Target, the iron donor protein CyaY from Tubulinosematidae: MEKCNFNDSIKETLIKLYEKLFKSPFTSDIDLNNNVLTWKVANIGDYVFNKQSPTKQLWISSPISGPIKFDFVDCKFYNKKSDLFFKKYIRNELSSIKLRHNEK

Starting antibody Fv, numbered sequentially along each chain: VH: QVQLKESGPGLVAPSQSLSITCTVSGFKLTRYFINWVRQPPGKGLEWLGMIRLFGKTDYNSALKSRLSISKDNSKSQVFLKMNSLHTDDTARYYCARQYKGSIGYWGQGTTLTVSS VL: DIQMTQSPASLSASVGETVTITCRASGNINDEVAWYQQKQGKSPQLLVYYTDFLADGVPSRFSGSGSGTQYSLKINSLQPEDFGSYYCQHDFNEPYTFGGGTKLEIK

Modelled complex:
């Protein structure tokens, strides 16, 4: 019951993401406030990760791949159009950031 | 302005327990990971563990059954506890703050001698 | 656990020379390598993080490089103040193991 509701799941997801991104050498700034995570990536741009309570979604604005929305499905965040779980999406974005750093 | 200072017992007998306090200033414990590292005399650095922003801990696999890291954010203190001490635990113990995923700010360390 | 094999264990060089210290990781560490300098009797100091980023205040004669499982710290034009011990560390996944260290003596 408590382990698998949208409000608790999104909060835990954003906290875990914050701690992961906070330690990244690519981070120029990061803030988590009121279920909005703002992540500024040096020489690339700004991400916004936003809780959307009316739709029970996680909304993302990426400077690399553009906007994407994840539905809360079976205790996970999933995008049907791209067949991506949120964890895989984040791995893909981090890989893209690393590639751009290496291209300097 | 970032400072970390370790305080411990100095000398402890084998089989007893160690408690070291790291007191920090110039930053908030809610915003930075704290690492613990030790260095036996004349030897290299050994990572012991860390405590994350929101309290999750991670430990050196070889020592994890004997280690406990905790913190009190309001007192700006981090605590290292180690049980069942051996003479091999003789070392200088450091607390250190994260910088960009690595360890950027180190305390001066405190020496622990484990001897009968 | 990922092990860091650092070489050489000790090294002597003259002022003005260029030296290279290496670390090999036993598994993938995604370029998450740091290098530290420790002068005798002092705490370690961060030199390089994430393979090739210099920490604030570190002279440009220090540089890091590498990929995969092989990483290096290079010191160009050695100065008298560069002697001491050097350690690599990965911070990819726990435990964040250190290399065995390199003692650099300047002649």
């Amino acid at each position: 019951m408590e382990k698998c509701n949208f409000n608790d799941s999104i909060k835990e997801t954003l906290i875990k993401l914050y701690e992961k991104l906070f330690k990244s050498p690519f981070t120029s700034d990061i803030d988590l406030n009121n279920n909005v995570l703002t992540w500024k990536v040096a020489n690339i741009g700004d991400y916004v990760f936003n809780k959307q309570s009316p739709t029970k979604q996680l909304w993302i604005s990426s400077p690399i791949s553009g906007p994407i929305k994840f539905d809360f499905v079976d205790c996970k965040f999933y995008n049907k159009k791209s067949d991506l779980f949120f964890k895989k999406y984040i791995r893909n974005e981090l890989s893209s950031i690393k590639l751009r750093h290496n291209e300097k | 302005q970032v400072q970390l200072k370790e305080s411990g017992p100095g000398l402890v007998a084998p089989s007893q327990s160690l408690s070291i306090t790291c007191t920090v200033s110039g930053f908030k414990l809610t915003r930075y990971f704290i690492n613990w590292v030790r260095q036996p005399p004349g030897k290299g650095l050994e990572w012991l563990g860390m405590i994350r922003l929101f309290g999750k801990t991670d430990y050196n696999s070889a020592l994890k059954s004997r280690l406990s890291i905790s913190k009190d954010n309001s007192k700006s203190q981090v605590f290292l506890k180690m049980n069942s001490l051996h003479t091999d635990d003789t070392a200088r113990y450091y607390c250190a703050r994260q910088y960009k995923g690595s360890i950027g700010y180190w305390g001066q360390g405190t020496t622990l001698t484990v001897s009968s | 656990d990922i092990q860091m094999t650092q070489s050489p264990a000790s090294l002597s060089a003259s002022v003005g020379e260029t030296v290279t210290i290496t670390c090999r990781a036993s598994g993938n560490i995604n370029d998450e390598v740091a290098w530290y300098q420790q002068k005798q009797g002092k705490s370690p100091q961060l030199l390089v993080y994430y393979t090739d980023f210099l920490a604030d205040g570190v002279p440009s004669r220090f540089s890091g490089s590498g990929s995969g499982t092989q990483y290096s710290l290079k010191i160009n034009s050695l100065q008298p103040e560069d002697f001491g011990s050097y350690y690599c560390q990965h911070d990819f996944n726990e435990p964040y193991t250190f290399g065995g260290g390199t003692k650099l003596e300047i002649k």

All structures and binding outcomes here are computed predictions, with no experiment behind them.

## Mutant 1

Q: Do heavy-chain Y32F and light-chain D91N make the antibody a weaker binder?

A: No, predicted binding is about the same. Heavy-chain F32 rests on target F22 as the tyrosine does, suggesting that the hydroxyl is dispensable. Light-chain N91 keeps a backbone hydrogen bond to target K23. The starting antibody remains the working design.

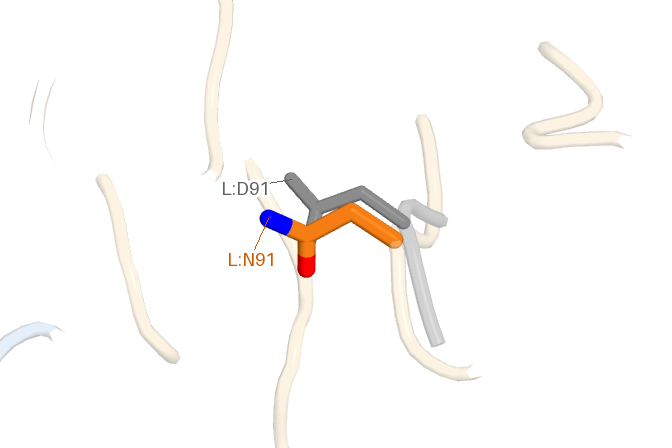
Light-chain D91N, old side chain gray and new orange, with no target residue (blue elsewhere) close enough to draw. Only one of the repeated predictions is pictured each time, with dashes for its possible hydrogen bonds; a bond that most other predictions lack is treated as absent in the text.

## Mutant 2

Q: Do heavy-chain L53A, Q98E and K100N hurt or help binding?

A: They are predicted to hurt, and are dropped. In the working design, heavy-chain L53 lies against target Y18, E19 and F22, heavy-chain Q98 meets target F22, and heavy-chain K100 hydrogen-bonds to the backbone of target T27. The mutant cannot be placed reliably, and no single change can be blamed.

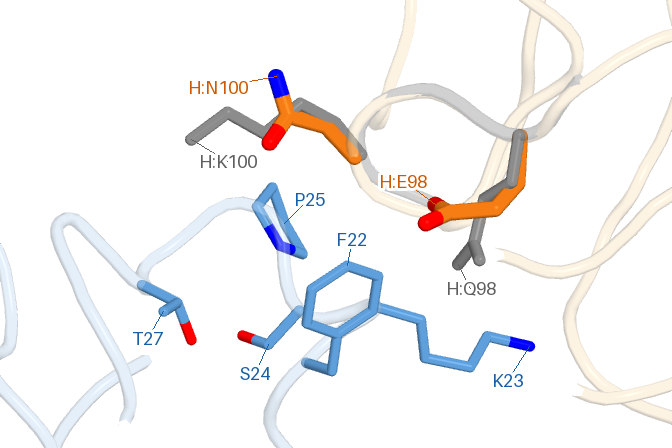
Heavy-chain K100N and Q98E, overlaid on the working design's pose near target F22, K23, P25 and T27.

## Mutant 3

Q: How would light-chain D52E and F53W alter engagement with the target?

A: They weaken predicted engagement, so neither is kept. Light-chain D52 has no lasting contact, while light-chain F53 sits against target F26 and H101. Tryptophan may be too bulky there, though the mutant's placement is uncertain.

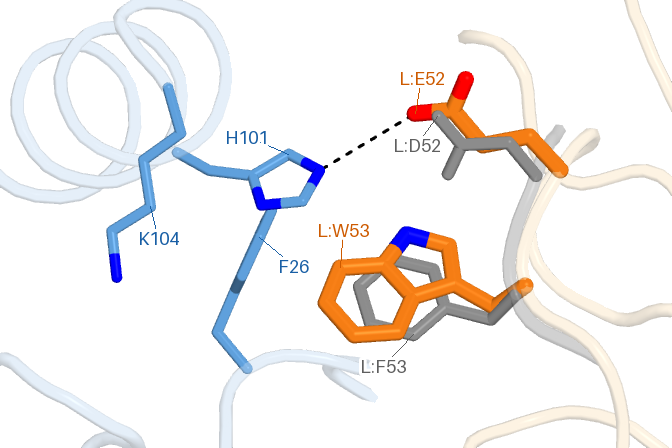
Light-chain F53W and D52E with target F26, H101 and K104.

## Mutant 4

Q: Does the heavy-chain K100N and I103F mutant weaken or strengthen the association?

A: It weakens the modelled association, leaving no dependable pose, and is set aside. The shorter asparagine may not reach the backbone of target T27 as lysine does. Heavy-chain I103 makes no steady target contact, but a ring there could disturb CDR-H3.

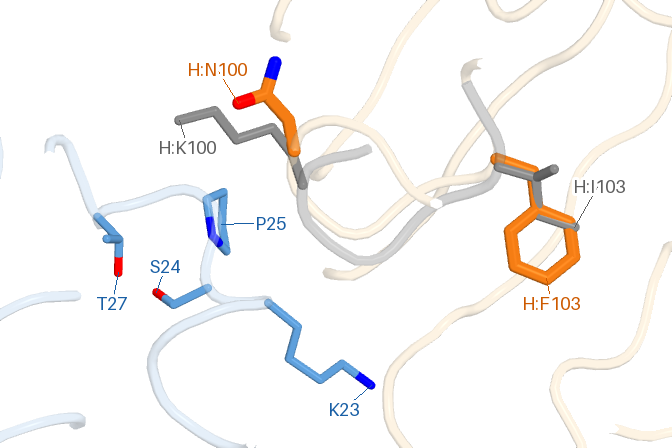
Heavy-chain K100N and I103F, overlaid on the working design's pose near target K23, S24, P25 and T27.

## Mutant 5

Q: Do light-chain D31E, D52S and D91F make the antibody a weaker binder?

A: Yes, it is predicted to be weaker, and the working design stands. Light-chain D31 forms a salt bridge with target K98, and the backbone of light-chain D91 bonds to target K23. A longer acid or a bulky ring might fit these sites poorly, but the new contacts are unresolved.

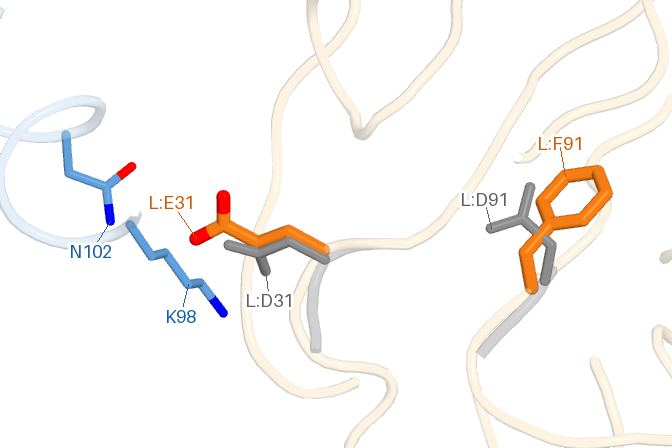
Light-chain D31E and D91F, overlaid on the working design's pose near target K98 and N102.

## Mutant 6

Q: Do heavy-chain G101Y and light-chain Y50N hurt or help binding?

A: They hurt predicted binding and are discarded. Heavy-chain G101 bonds backbone to backbone with target K23, and light-chain Y50 lies against target P25 and F26. No clear pose emerges, perhaps because tyrosine crowds the close backbone approach or asparagine cannot replace a ring against proline.

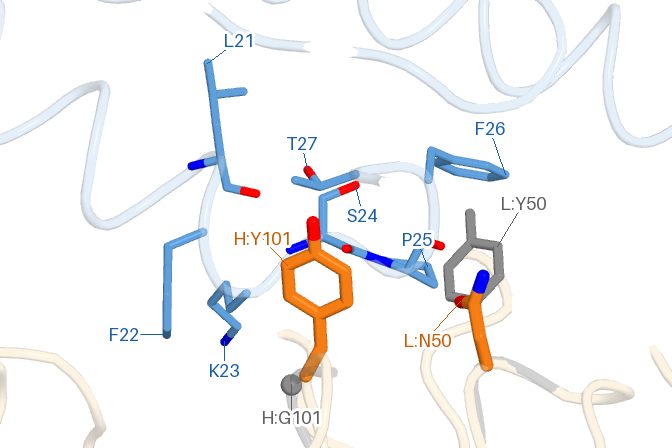
Light-chain Y50N and heavy-chain G101Y, overlaid on the working design's pose beside target L21 through T27.

## Mutant 7

Q: How would heavy-chain R31Y, F54K and K100E alter engagement?

A: They weaken computed engagement and are not kept. Heavy-chain R31 only grazes target Y18 and F22, whereas heavy-chain F54 covers target I15, Y18 and E19. Lysine may suit that partly nonpolar helix face poorly, and heavy-chain E100 cannot donate lysine's hydrogen bond to target T27. Without a trustworthy pose, both explanations are tentative.

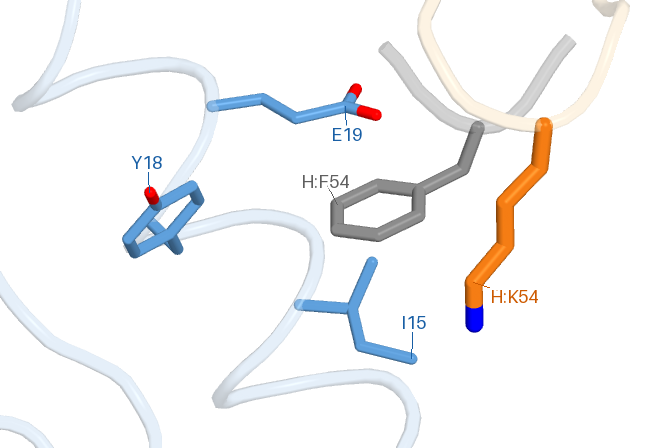
Heavy-chain F54K, overlaid on the working design's pose near target I15, Y18 and E19.

## Mutant 8

Q: Does the heavy-chain R52K, Y99F and G101S mutant weaken or strengthen the association?

A: It strengthens the predicted association and becomes the working design. Heavy-chain K52 still touches target E19, heavy-chain F99 still lacks a steady contact, and heavy-chain S101 keeps the backbone bond with target K23.

Elsewhere, light-chain D91 gains a salt bridge with target K23, light-chain Y96 loses its hydrogen bond to that lysine, and heavy-chain Q98 loses its packing against target F22. These exchanges do not clearly explain the gain.

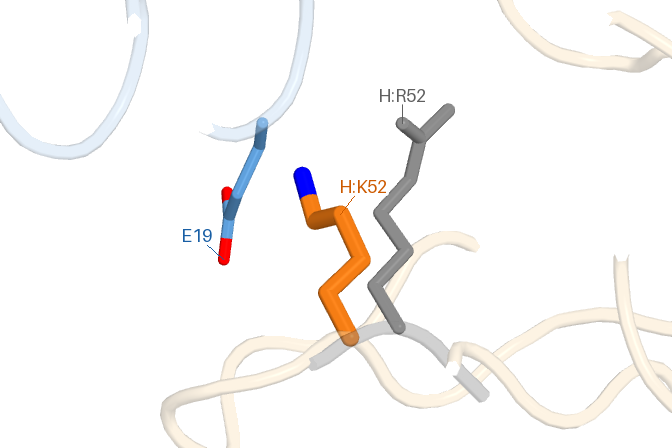
Heavy-chain R52K with target E19.

## Mutant 9

Q: Do heavy-chain F54L and light-chain Y96W make the antibody a weaker binder?

A: Yes, far weaker in the prediction, so both are dropped. Leucine is hydrophobic but lacks the broad ring that covers target I15, Y18 and E19. Together with mutant 7, this suggests the ring matters. However, the mutant has no reliable pose, and enlarging light-chain Y96, which just brushes target K23, could also be responsible.

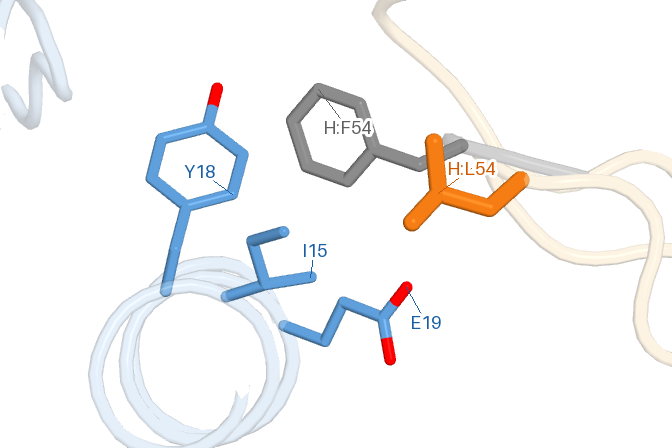
Heavy-chain F54L with target I15, Y18 and E19.

## Mutant 10

Q: Do heavy-chain L53A and light-chain F53G and D91L hurt or help binding?

A: They help predicted binding greatly, and this becomes the working design. Yet the changed residues give up contacts. Heavy-chain A53 only skims target Y18, where leucine meets both Y18 and F22. Light-chain G53 loses target P25, F26 and H101, and light-chain L91 trades the salt bridge with target K23 for a backbone hydrogen bond.

The pose also shifts. Heavy-chain R31 now forms a salt bridge with target D29, bonds to the backbone of target I30, and uses its own backbone to bond to target Y18. This anchor plausibly outweighs the losses, which include heavy-chain S101 with target K23, light-chain D31 with target K98, and light-chain Y50 with target F26. No single change can take the credit.

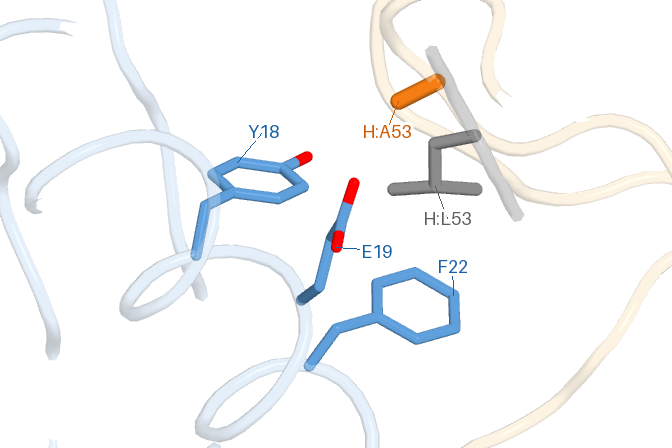
Heavy-chain L53A with target Y18, E19 and F22.

## Mutant 11

Q: How would heavy-chain I34V, Q98E and K100N alter engagement?

A: They sharply weaken modelled engagement and are discarded. Heavy-chain I34 has no steady contact, but heavy-chain Q98 again meets target F22. Heavy-chain K100 now lies along target K23 and P25 and bonds to the backbones of target P25 and T27. The mutant's pose is unsettled. Every replacement of this lysine so far accompanies a decline, suggesting that its reach matters, though it never changes alone.

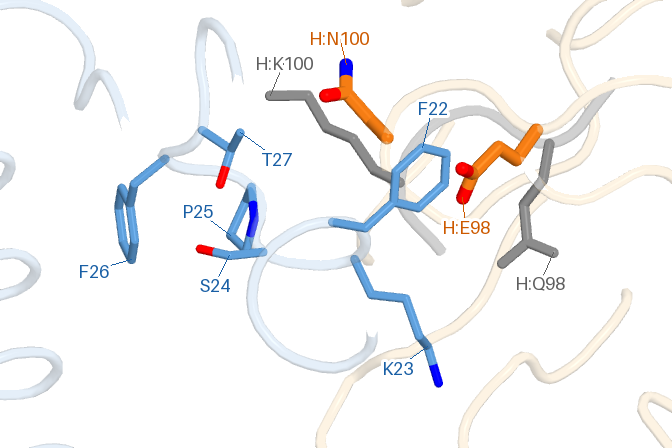
Heavy-chain K100N and Q98E, overlaid on the working design's pose beside target F22 through T27.

## Mutant 12

Q: Does combining heavy-chain T30P and R31G with light-chain L91P weaken or strengthen the association?

A: It greatly weakens the predicted association, so the working design stays. Heavy-chain G31 keeps the backbone bond to target Y18 but loses arginine's salt bridges with target D29 and D31 and its bond to target I30. Heavy-chain P30 gives up only a glancing contact with target Y18.

Light-chain P91 no longer bonds to target K23. In the shifted pose, light-chain E32 and F92 also release that lysine, and heavy-chain K100 loses its bond to target P25. Losses on both chains probably contribute.

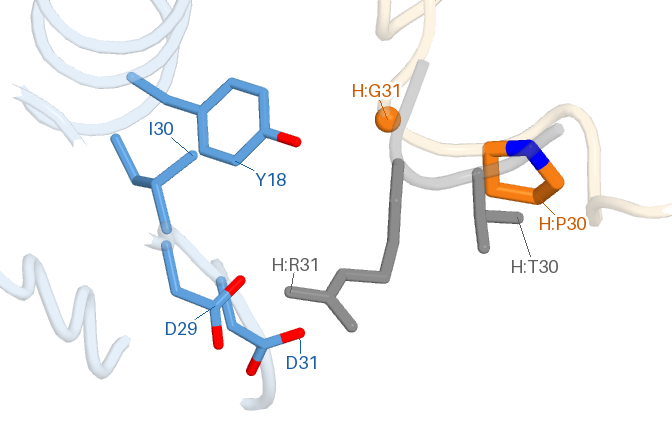
Heavy-chain R31G and T30P with target Y18, D29, I30 and D31.

## Mutant 13

Q: Do heavy-chain K56E and S101D and light-chain F92Y make the antibody a weaker binder?

A: Yes, computed binding is much weaker, and none is kept. Beforehand, heavy-chain K56 and S101 lightly touch target E19 and K23, respectively, and the backbone of light-chain F92 bonds to target K23. A new acid near target E19 could be repelled, but there is no firm pose to confirm this.

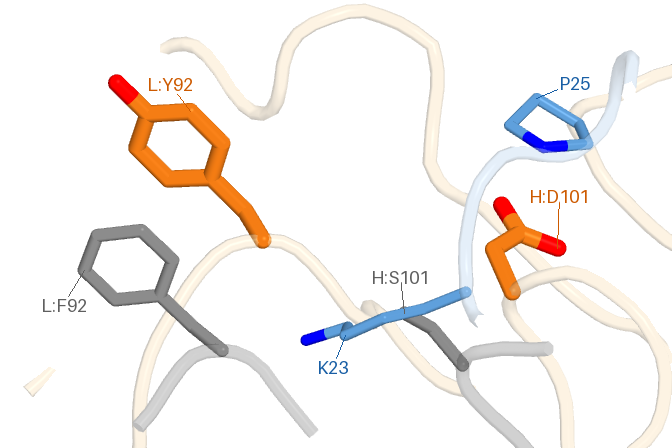
Heavy-chain S101D and light-chain F92Y with target K23 and P25.

## Mutant 14

Q: Do heavy-chain Q98W and light-chain E32Q and Y96Q hurt or help binding?

A: They hurt predicted binding badly and are dropped. Neutral light-chain Q32 loses the salt bridge with target K23, and light-chain Q96 loses a faint contact with it. The backbone bonds from light-chain L91 and F92 to that lysine also vanish, as does the bond from heavy-chain K100 to target P25.

In return, heavy-chain W98 reaches target K23 as well as F22, while heavy-chain S101 hydrogen-bonds to the lysine and light-chain E94 pairs with its charge. These gains apparently cannot replace the earlier arrangement.

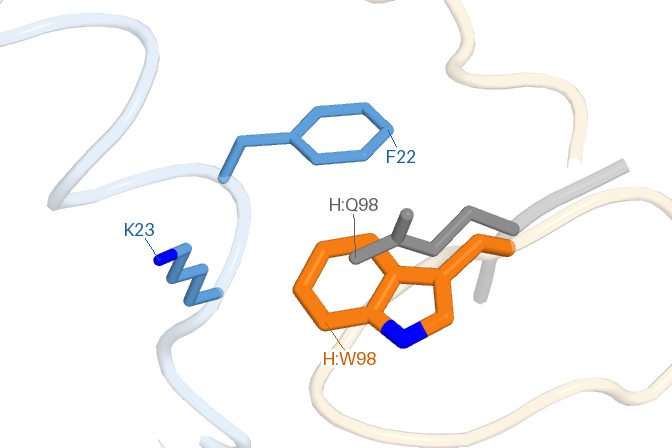
Heavy-chain Q98W with target F22 and K23.

## Mutant 15

Q: How would heavy-chain R31K and light-chain G53F alter engagement?

A: They strengthen predicted engagement, and both enter the working design. Heavy-chain K31 keeps the salt bridges with target D29 and D31 and the backbone bond to target Y18, though it loses the bond to target I30. The restored light-chain F53 covers target P25, F26 and H101, where glycine offers no steady contact.

Heavy-chain S101 also regains hydrogen bonding with target K23, and light-chain Y49 settles against target P25. The recovered packing is a plausible cause, but the two changes are not tested separately.

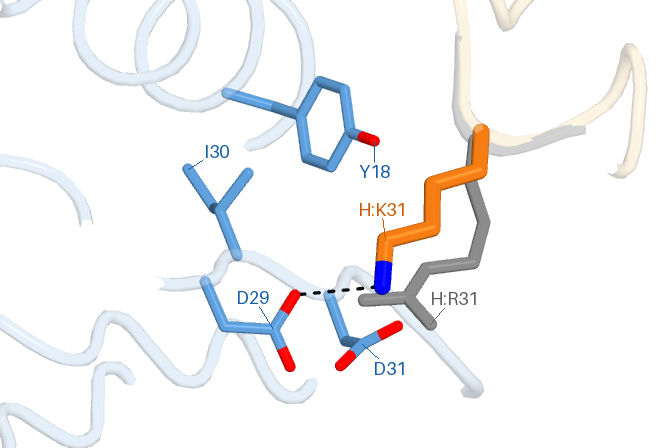
Heavy-chain R31K with target Y18, D29, I30 and D31.

## What the target wants

Mutant 15 is the best design overall, with a confidently modelled interface and far better predicted binding than the start. It carries heavy-chain R31K, R52K, L53A, Y99F and G101S, plus light-chain D91L.

Final sequence: VH: QVQLKESGPGLVAPSQSLSITCTVSGFKLTKYFINWVRQPPGKGLEWLGMIKAFGKTDYNSALKSRLSISKDNSKSQVFLKMNSLHTDDTARYYCARQFKSSIGYWGQGTTLTVSS VL: DIQMTQSPASLSASVGETVTITCRASGNINDEVAWYQQKQGKSPQLLVYYTDFLADGVPSRFSGSGSGTQYSLKINSLQPEDFGSYYCQHLFNEPYTFGGGTKLEIK

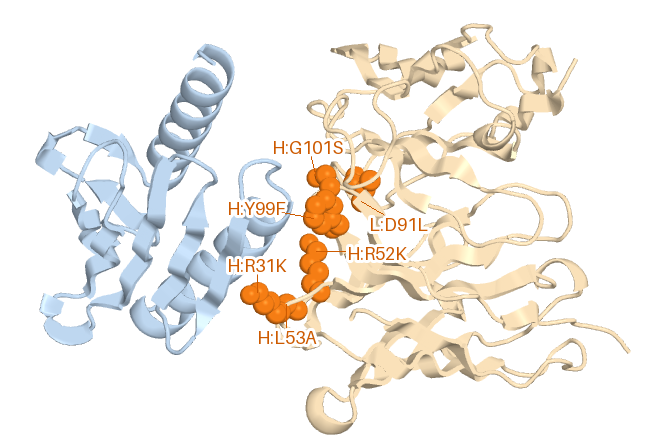
The final complex, target pale blue and antibody pale orange, with side chains that differ from the start as orange spheres.

On the heavy chain, the predictions favor a positive side chain at 31 facing target D29 and D31, and lysine at 52 beside target E19. They favor aromatic rings at heavy-chain 32, 33 and 54 over the target helix bearing I15, Y18 and F22. Heavy-chain Q98 also meets target F22, while the long heavy-chain K100 reaches the backbones of target P25 and T27.

Around target K23, they favor acidic light-chain E32 and backbone bonds from light-chain L91 and F92 and the small heavy-chain S101. The rings of light-chain Y49, Y50 and F53 cover target P25, with the last extending to target F26 and H101. Heavy-chain A53 and light-chain L91 accompany the favored pose, although their separate effects are unknown.

The predictions disfavor mutants that remove the charge at heavy-chain 31 or light-chain 32, replace heavy-chain F54 or K100, or put a bulky or acidic residue at heavy-chain 98 or 101. Each of these cautions is inferred from changes made in combination.